The target is a Tox-PL-2 domain-containing protein from Cyanophyceae, possibly just one domain of it.

Target sequence: MSSNDPVFPEVVRIASGFGIFDCIPCARAIKEFLVERGVQGKHIKLDTGSQDPLYGRIYDDSVGELISTTGHHEAVVVEIEGEEIVVDNIHPEGILRSVWMQNLYSPILEVGRKFQITEQMF

Starting minibinder: QRLRRGLSYGEEIDLFRRARRVIREEYPGLPPPDADDEDDEDYEEEFERFKRRYDEIVARLAA

Computed backbone of the complex, before any changes:
């Protein structure tokens, strides 16, 4: 066991404790940890704009799974060595923000809409 | 509905893309919702109509 207390490995451990549909509690836990450690980040929320059974679906291509049925997904972004790294319940190890966005799909895209994205600094 | 019965991940995504092709062939004059901004309330009514037709096509193709 490491005697270090590095911030990012602990974020990975926290995120790893959440299941595929647990985006909200996962993002909350990561944010609370980072705030306690005085580390800045972004709480990012992604929405299809609909909870309809079809348009509320969000899929993640990197894991080949449906990851939301409510049209809502959340994650935390931290900057590591000049790059924005996203951590969520699907990618507890972290993933580049641009790659994370490329992996997300919803049938809402087929009707000409985009994901609605909001972020708040913390 | 029937989207989850026996379909793999790839088959579901392909179904959604097939439905897009059908709606554009059936209704070539029907404008898709504007994807750039959310400010146009007239497009919200058209978007809801477009979504209802798309949903019907998905259900038909999934049957």
């Amino acid at each position: 066991m490491s005697s270090n207390d590095p911030v990012f490995p602990e974020v990975v451990r926290i995120a790893s404790g959440f299941g595929i549909f647990d985006c909200i509690p996962c993002a909350r836990a990561i944010k609370e940890f980072l705030v306690e450690r005085g580390v800045q980040g972004k709480h990012i929320k992604l929405d299809t704009g609909s909870q309809d059974p079809l348009y509320g679906r969000i899929y993640d291509d990197s894991v080949g799974e449906l990851i939301s049925t409510t049209g809502h997904h959340e994650a935390v972004v931290v900057e590591i060595e000049g790059e924005e790294i996203v951590v969520d319940n699907i990618h507890p190890e972290g993933i580049l923000r641009s790659v994370w966005m490329q992996n997300l799909y919803s049938p809402i895209l087929e009707v000409g809409r985009k994901f609605q994205i909001t972020e708040q600094m913390f | 509905q029937r989207l989850r019965r026996g379909l793999s991940y790839g088959e579901e995504i392909d179904l959604f893309r097939r439905a897009r092709r059908v709606i554009r062939e059936e209704y070539p004059g029907l404008p898709p919702p504007d994807a750039d901004d959310e400010d146009d309330e007239d497009y919200e009514e058209e978007f809801e109509r477009f979504k209802r037709r798309y949903d019907e096509i998905v259900a038909r193709l999934a049957a």

All structures and binding changes here are computed predictions, not measurements.

The first candidate, R17E, replaces a first-helix arginine that forms a salt bridge with target Glu110. The binder carrying it is predicted to underperform the running best, the starting design. No reliable pose emerges, plausibly because attraction to Glu110 becomes repulsion.

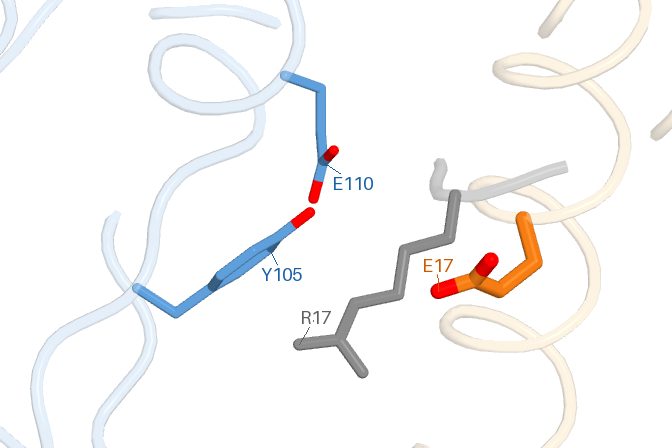
R17E on the earlier design's pose near target Tyr105 and Glu110, with the old side chain gray, the new one orange and target residues blue. In every panel, a dashed line is a polar contact in that particular model; the text goes by what most predictions agree on, which may be fewer bonds.

Next is A35V+F47L+Y54V. Binder loop residue Ala35 has no steady contact; in the second helix, Phe47 packs against target Val111 and Arg113, and Tyr54 against target Leu54, Tyr55, Glu110 and Val111. These edits likely make a looser binder. The pose is uncertain, and smaller side chains may fail to cover what the rings did.

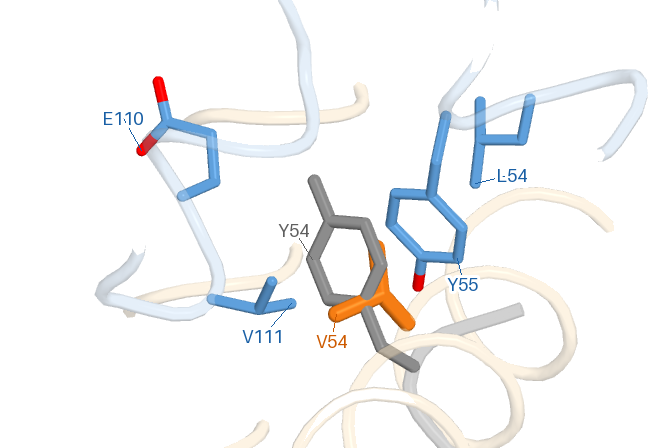
Y54V on the earlier design's pose, with target Leu54, Tyr55, Glu110 and Val111.

R20E+V58N changes the binder's other salt-bridge partner for target Glu110, and a valine touching target Leu54. Introducing them is expected to lower binding. No dependable pose results; charge repulsion or lost nonpolar contact could be responsible.

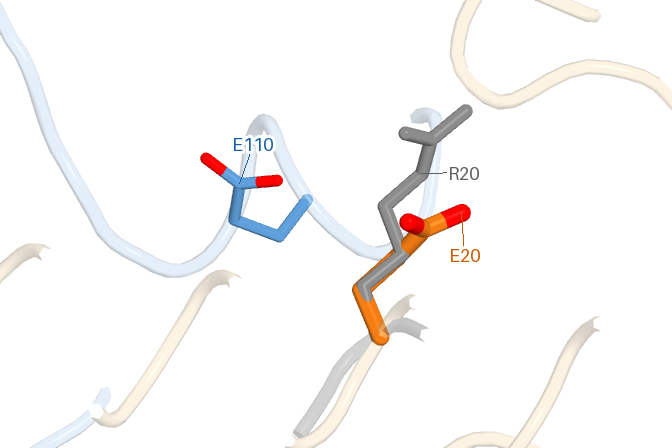
R20E beside target Glu110.

In L3D+F16R, binder Leu3 lies against target Arg57, and Phe16 sits among target Leu54, Tyr59, Tyr105 and Pro107. This candidate is predicted to trail the running best. Its placement is unresolved, perhaps because a charge suits that largely hydrophobic patch poorly.

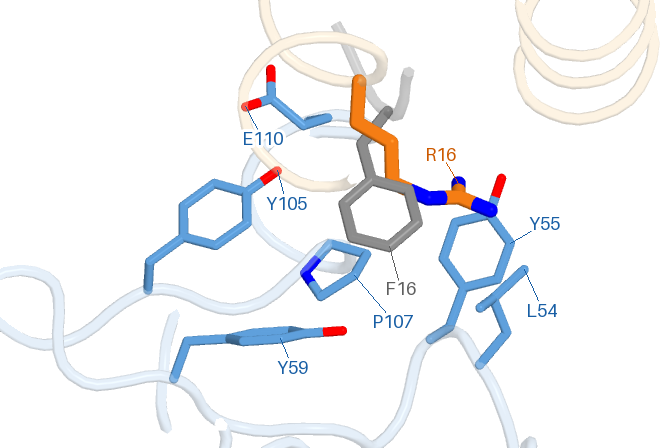
F16R among target Leu54, Tyr59, Tyr105 and Pro107.

R2E+F47Y alters binder Arg2, which has no steady contact, and the ring against target Val111 and Arg113. The pair likely makes a far tighter binder and becomes the running best. Binder Tyr47 hydrogen-bonds to Arg113 and the Val111 backbone, while Glu2 stays unengaged and some contacts elsewhere lapse. The new hydroxyl is a plausible cause, though neither edit is isolated.

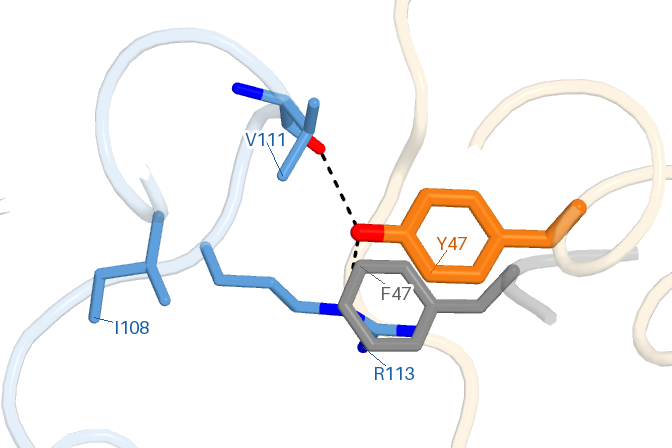
F47Y with target Ile108, Val111 and Arg113.

K51S+Y54F shortens a second-helix lysine resting on target Tyr55 and removes the hydroxyl from the ring contacting target Leu54, Tyr55, Glu110 and Val111. Introducing both is predicted to lower binding sharply. With no trustworthy pose, the cause is unclear.

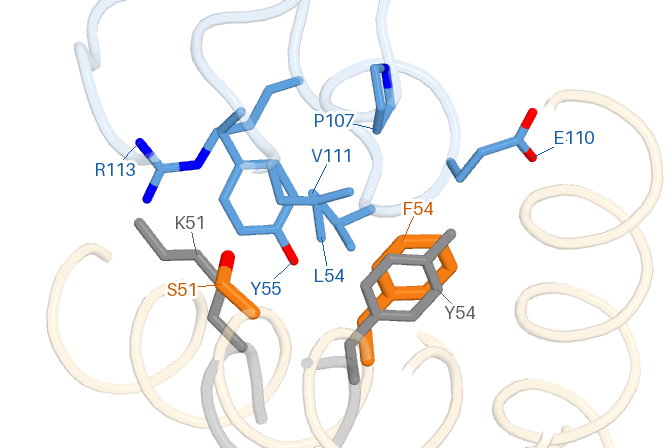
K51S+Y54F near target Leu54, Tyr55, Glu110 and Val111.

D40G+K51S changes a binder loop aspartate with no steady contact, along with the lysine on target Tyr55. The candidate is predicted to underperform the running best. Binder Ser51 touches Tyr55 and makes a backbone hydrogen bond to it, and Gly40 is unengaged. Binder Asp55 trades Tyr55 for target Leu54, possibly a poor exchange.

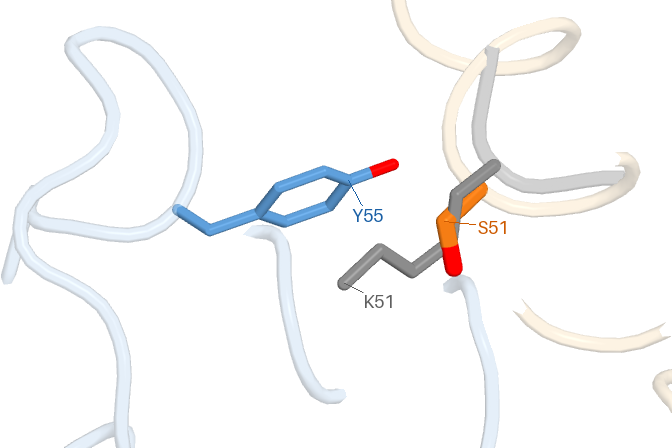
K51S beside target Tyr55.

K51S alone replaces the same lysine against target Tyr55. It likely gives a looser binder. The serine contacts Tyr55 as before, and binder Asp55 again loses its hydrogen bond and packing there. The previous decline therefore need not involve D40G.

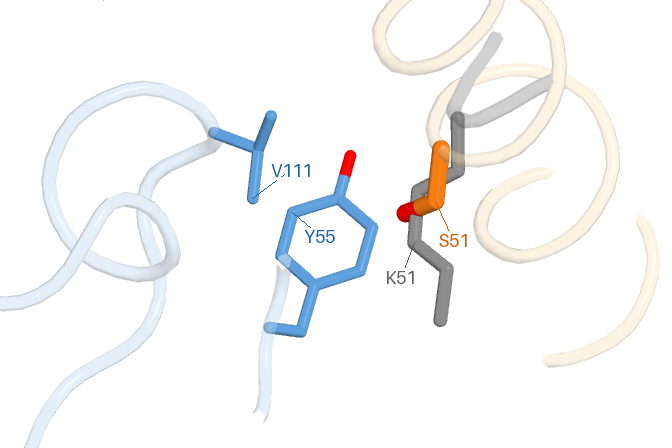
K51S with target Tyr55 and Val111.

D55A removes a second-helix aspartate that packs against and hydrogen-bonds to target Tyr55 but lies near target Asp52. Introducing it is expected to raise binding, and it joins the running best. The alanine only grazes target Leu54 and Tyr55, while binder Val58 regains Leu54 and Lys51 reaches target Val111. Relief of like-charge repulsion probably outweighs the lost bond.

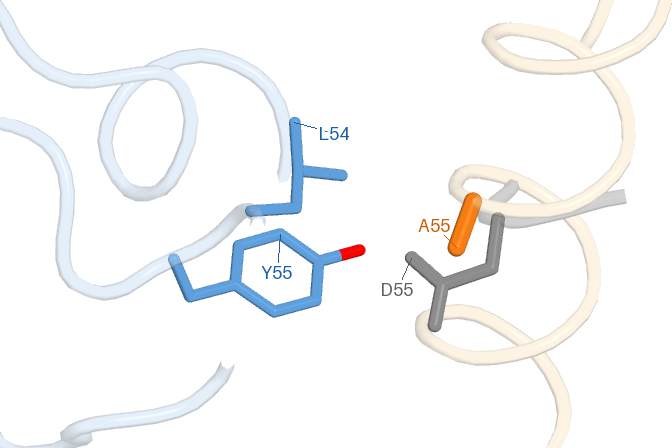
D55A near target Leu54 and Tyr55.

K51S+Y54F returns on this background, where binder Lys51 touches target Tyr55 and Val111, and Tyr54 retains its usual partners. The candidate is predicted to fall short of the running best. Binder Phe54 keeps the ring's contacts, but Ser51 misses Val111 and Tyr47 loses its bond to that residue's backbone, suggesting a weaker hold there.

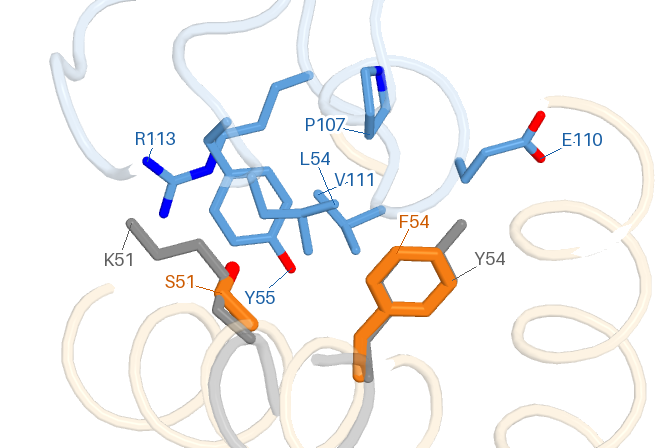
K51S+Y54F with target Leu54, Tyr55, Glu110 and Val111.

In E12F+K51L+V58L, first-helix Glu12 forms a salt bridge with target Arg57 and a hydrogen bond with target Tyr59. Binder Lys51 touches target Tyr55 and Val111, and Val58 touches target Leu54. Together the edits likely make a much looser binder. No credible pose appears; losing the glutamate's polar contacts may contribute.

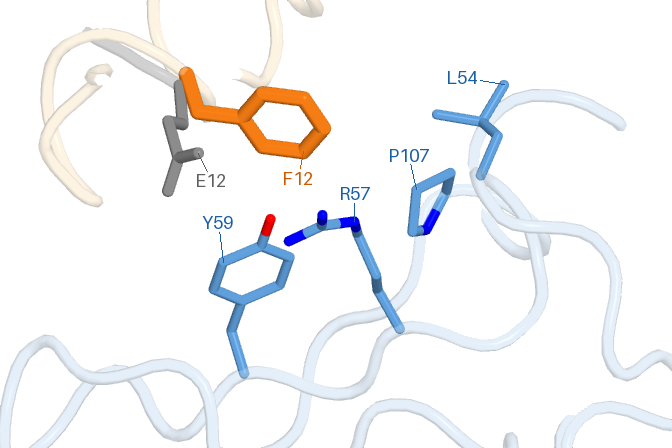
E12F near target Leu54, Arg57, Tyr59 and Pro107.

P32L+Y54F replaces a binder loop proline with no steady contact and the tyrosine spanning target Leu54, Tyr55, Glu110 and Val111. Introducing them is predicted to lower binding. Binder Leu32 brushes Glu110 and Phe54 packs as the tyrosine did. However, binder Lys51 leaves Val111 and Tyr47 loses its hydrogen bond there, which may matter.

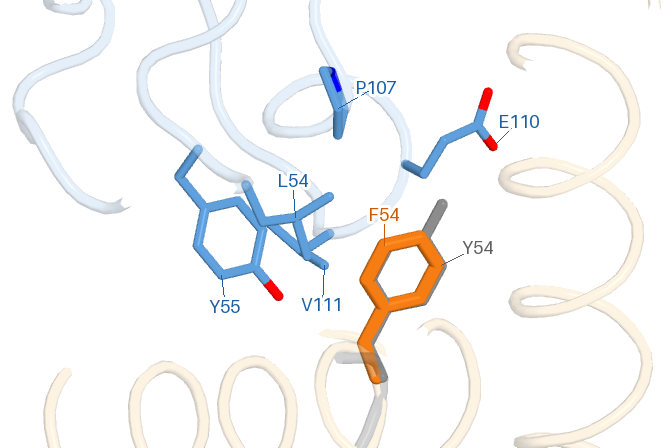
Y54F among target Leu54, Tyr55, Glu110 and Val111.

E12K+Y54H reverses the binder charge facing target Arg57 and Tyr59, and shrinks that same tyrosine ring. This candidate is predicted to underperform the running best. Binder Lys12 finds no steady partner, His54 hydrogen-bonds to target Tyr55 but loses target Leu54, and Phe16 leaves target Tyr59 and Tyr105. These losses seem to outweigh the gains, including a salt bridge from binder Lys51 to target Asp52.

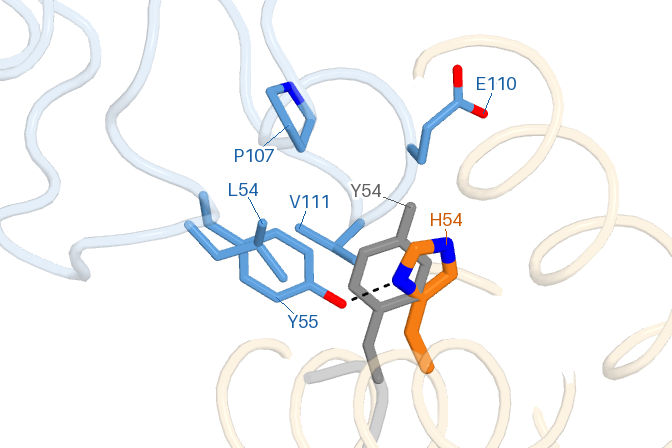
Y54H with target Leu54, Tyr55, Glu110 and Val111.

E46R changes a second-helix glutamate without steady target contact. The binder is likely neither tighter nor looser, and the running best stands. The arginine is equally unengaged, which probably explains the tolerance.

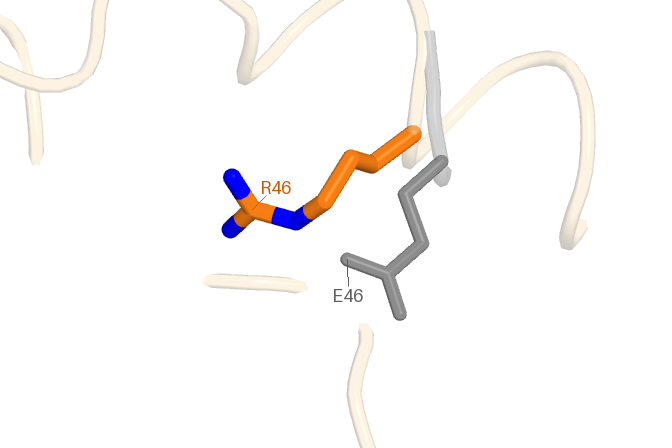
E46R, with no target residue close enough to draw.

E25R+P32L+K51S changes binder Glu25 in the first helix and Pro32 in the loop, both without steady contacts, plus the lysine on target Tyr55 and Val111. Introducing them is expected to raise binding, and all are carried forward. Binder Ser51 retains Tyr55, Arg25 is unengaged, and Leu32 skims target Glu110, Val111 and Gly112. Binder Ala35 now makes a backbone-to-backbone hydrogen bond with Gly112 and packs against target Arg113 and Lys114. This loop contact may more than repay the loss of binder Tyr47's hydrogen bonds, though no single edit can be credited.

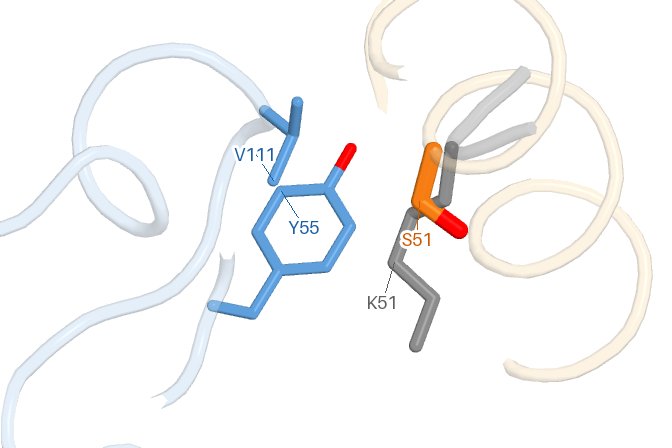
K51S next to target Tyr55 and Val111.

In E12F+I13L, binder Glu12 now contacts only target Tyr59, through packing and a hydrogen bond, while Ile13 touches target Tyr59 and Tyr105. The candidate is predicted to trail the running best. Binder Phe12 packs without the bond, Leu13 keeps only Tyr105, and Tyr9 loses target Glu65. A poorer fit around Tyr59 is the likely reason.

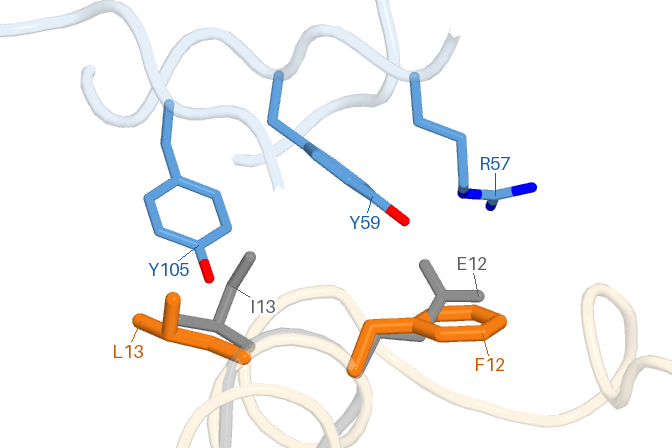
E12F+I13L with target Arg57, Tyr59 and Tyr105.

Y54F alone removes the hydroxyl from the binder ring against target Leu54, Tyr55, Glu110 and Val111. It likely makes a far looser binder. The ring keeps its partners, although binder Leu3 leaves target Arg57 and Arg20 loses a hydrogen bond to the Glu110 backbone. The hydroxyl evidently matters in the model, but the contacts do not explain why so much.

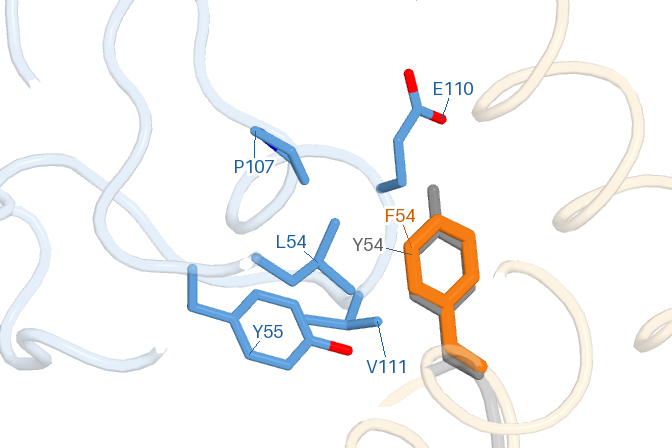
Y54F against target Leu54, Tyr55, Glu110 and Val111.

I23V+Y27N alters a first-helix isoleucine and a tyrosine in the following loop, neither steadily touching the target. Introducing them is predicted to raise binding, and both are kept. The new residues are also unengaged. Binder Tyr9 gains a hydrogen bond to the target Asp61 backbone, while Arg20 loses its bond to the target Glu110 backbone. These shifts leave the gain unexplained.

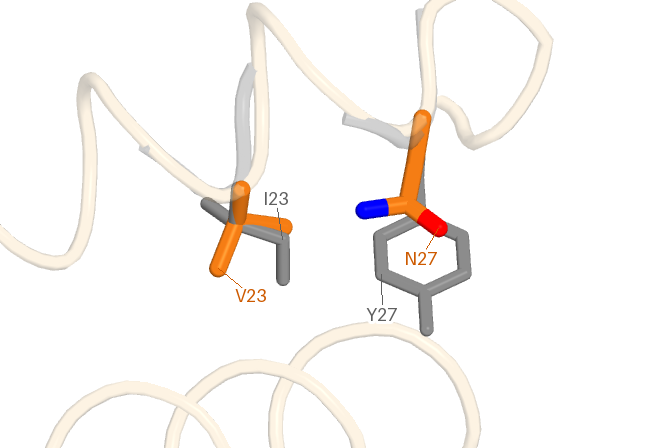
I23V+Y27N, with no target residue near enough to draw.

The overall best carries R2E+I23V+E25R+Y27N+P32L+F47Y+K51S+D55A. It has a confidently modelled interface and is predicted to bind far better than the start.

Final sequence: QELRRGLSYGEEIDLFRRARRVVRRENPGLPLPDADDEDDEDYEEEYERFSRRYAEIVARLAA

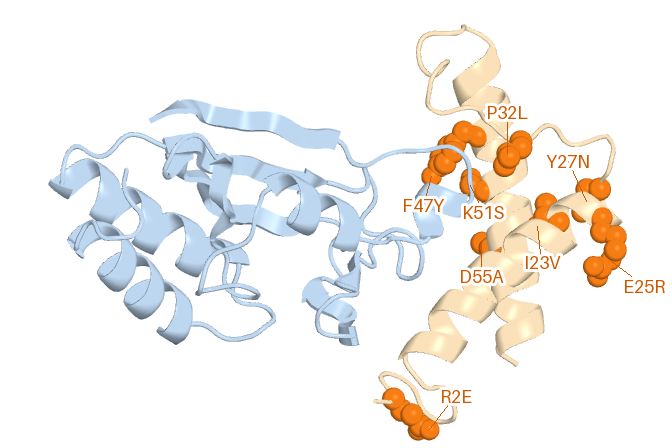
The final complex, with the target pale blue, the binder pale orange and side chains that differ from the start as orange spheres.

On the binder's first helix, the predictions favor Tyr9 against target Tyr59, Asp61, Gly64 and Glu65, hydrogen-bonding Glu12 and nonpolar Ile13 at Tyr59, and aromatic Phe16 among target Leu54, Tyr59, Tyr105 and Pro107. Binder Arg17 and Arg20 supply positive charge for target Glu110.

On the second helix, they favor tyrosine specifically at binder position 54, rings at 47 and 50 against target Val111, Glu44 opposite target Arg113, small uncharged Ala55, and nonpolar Val58 against target Leu54. The best design also lays its loop along target Val111 to Lys114, with binder Ala35 and Tyr43 hydrogen-bonding to the Gly112 backbone. Serine at binder position 51 is favored only alongside E25R+P32L.

The predictions argue against acidic side chains near target Glu110 or Asp52, and against even a conservative change to binder Tyr54. Replacing binder Glu12 or putting a charge at position 16 also looks unfavorable, though those edits appear only in combinations.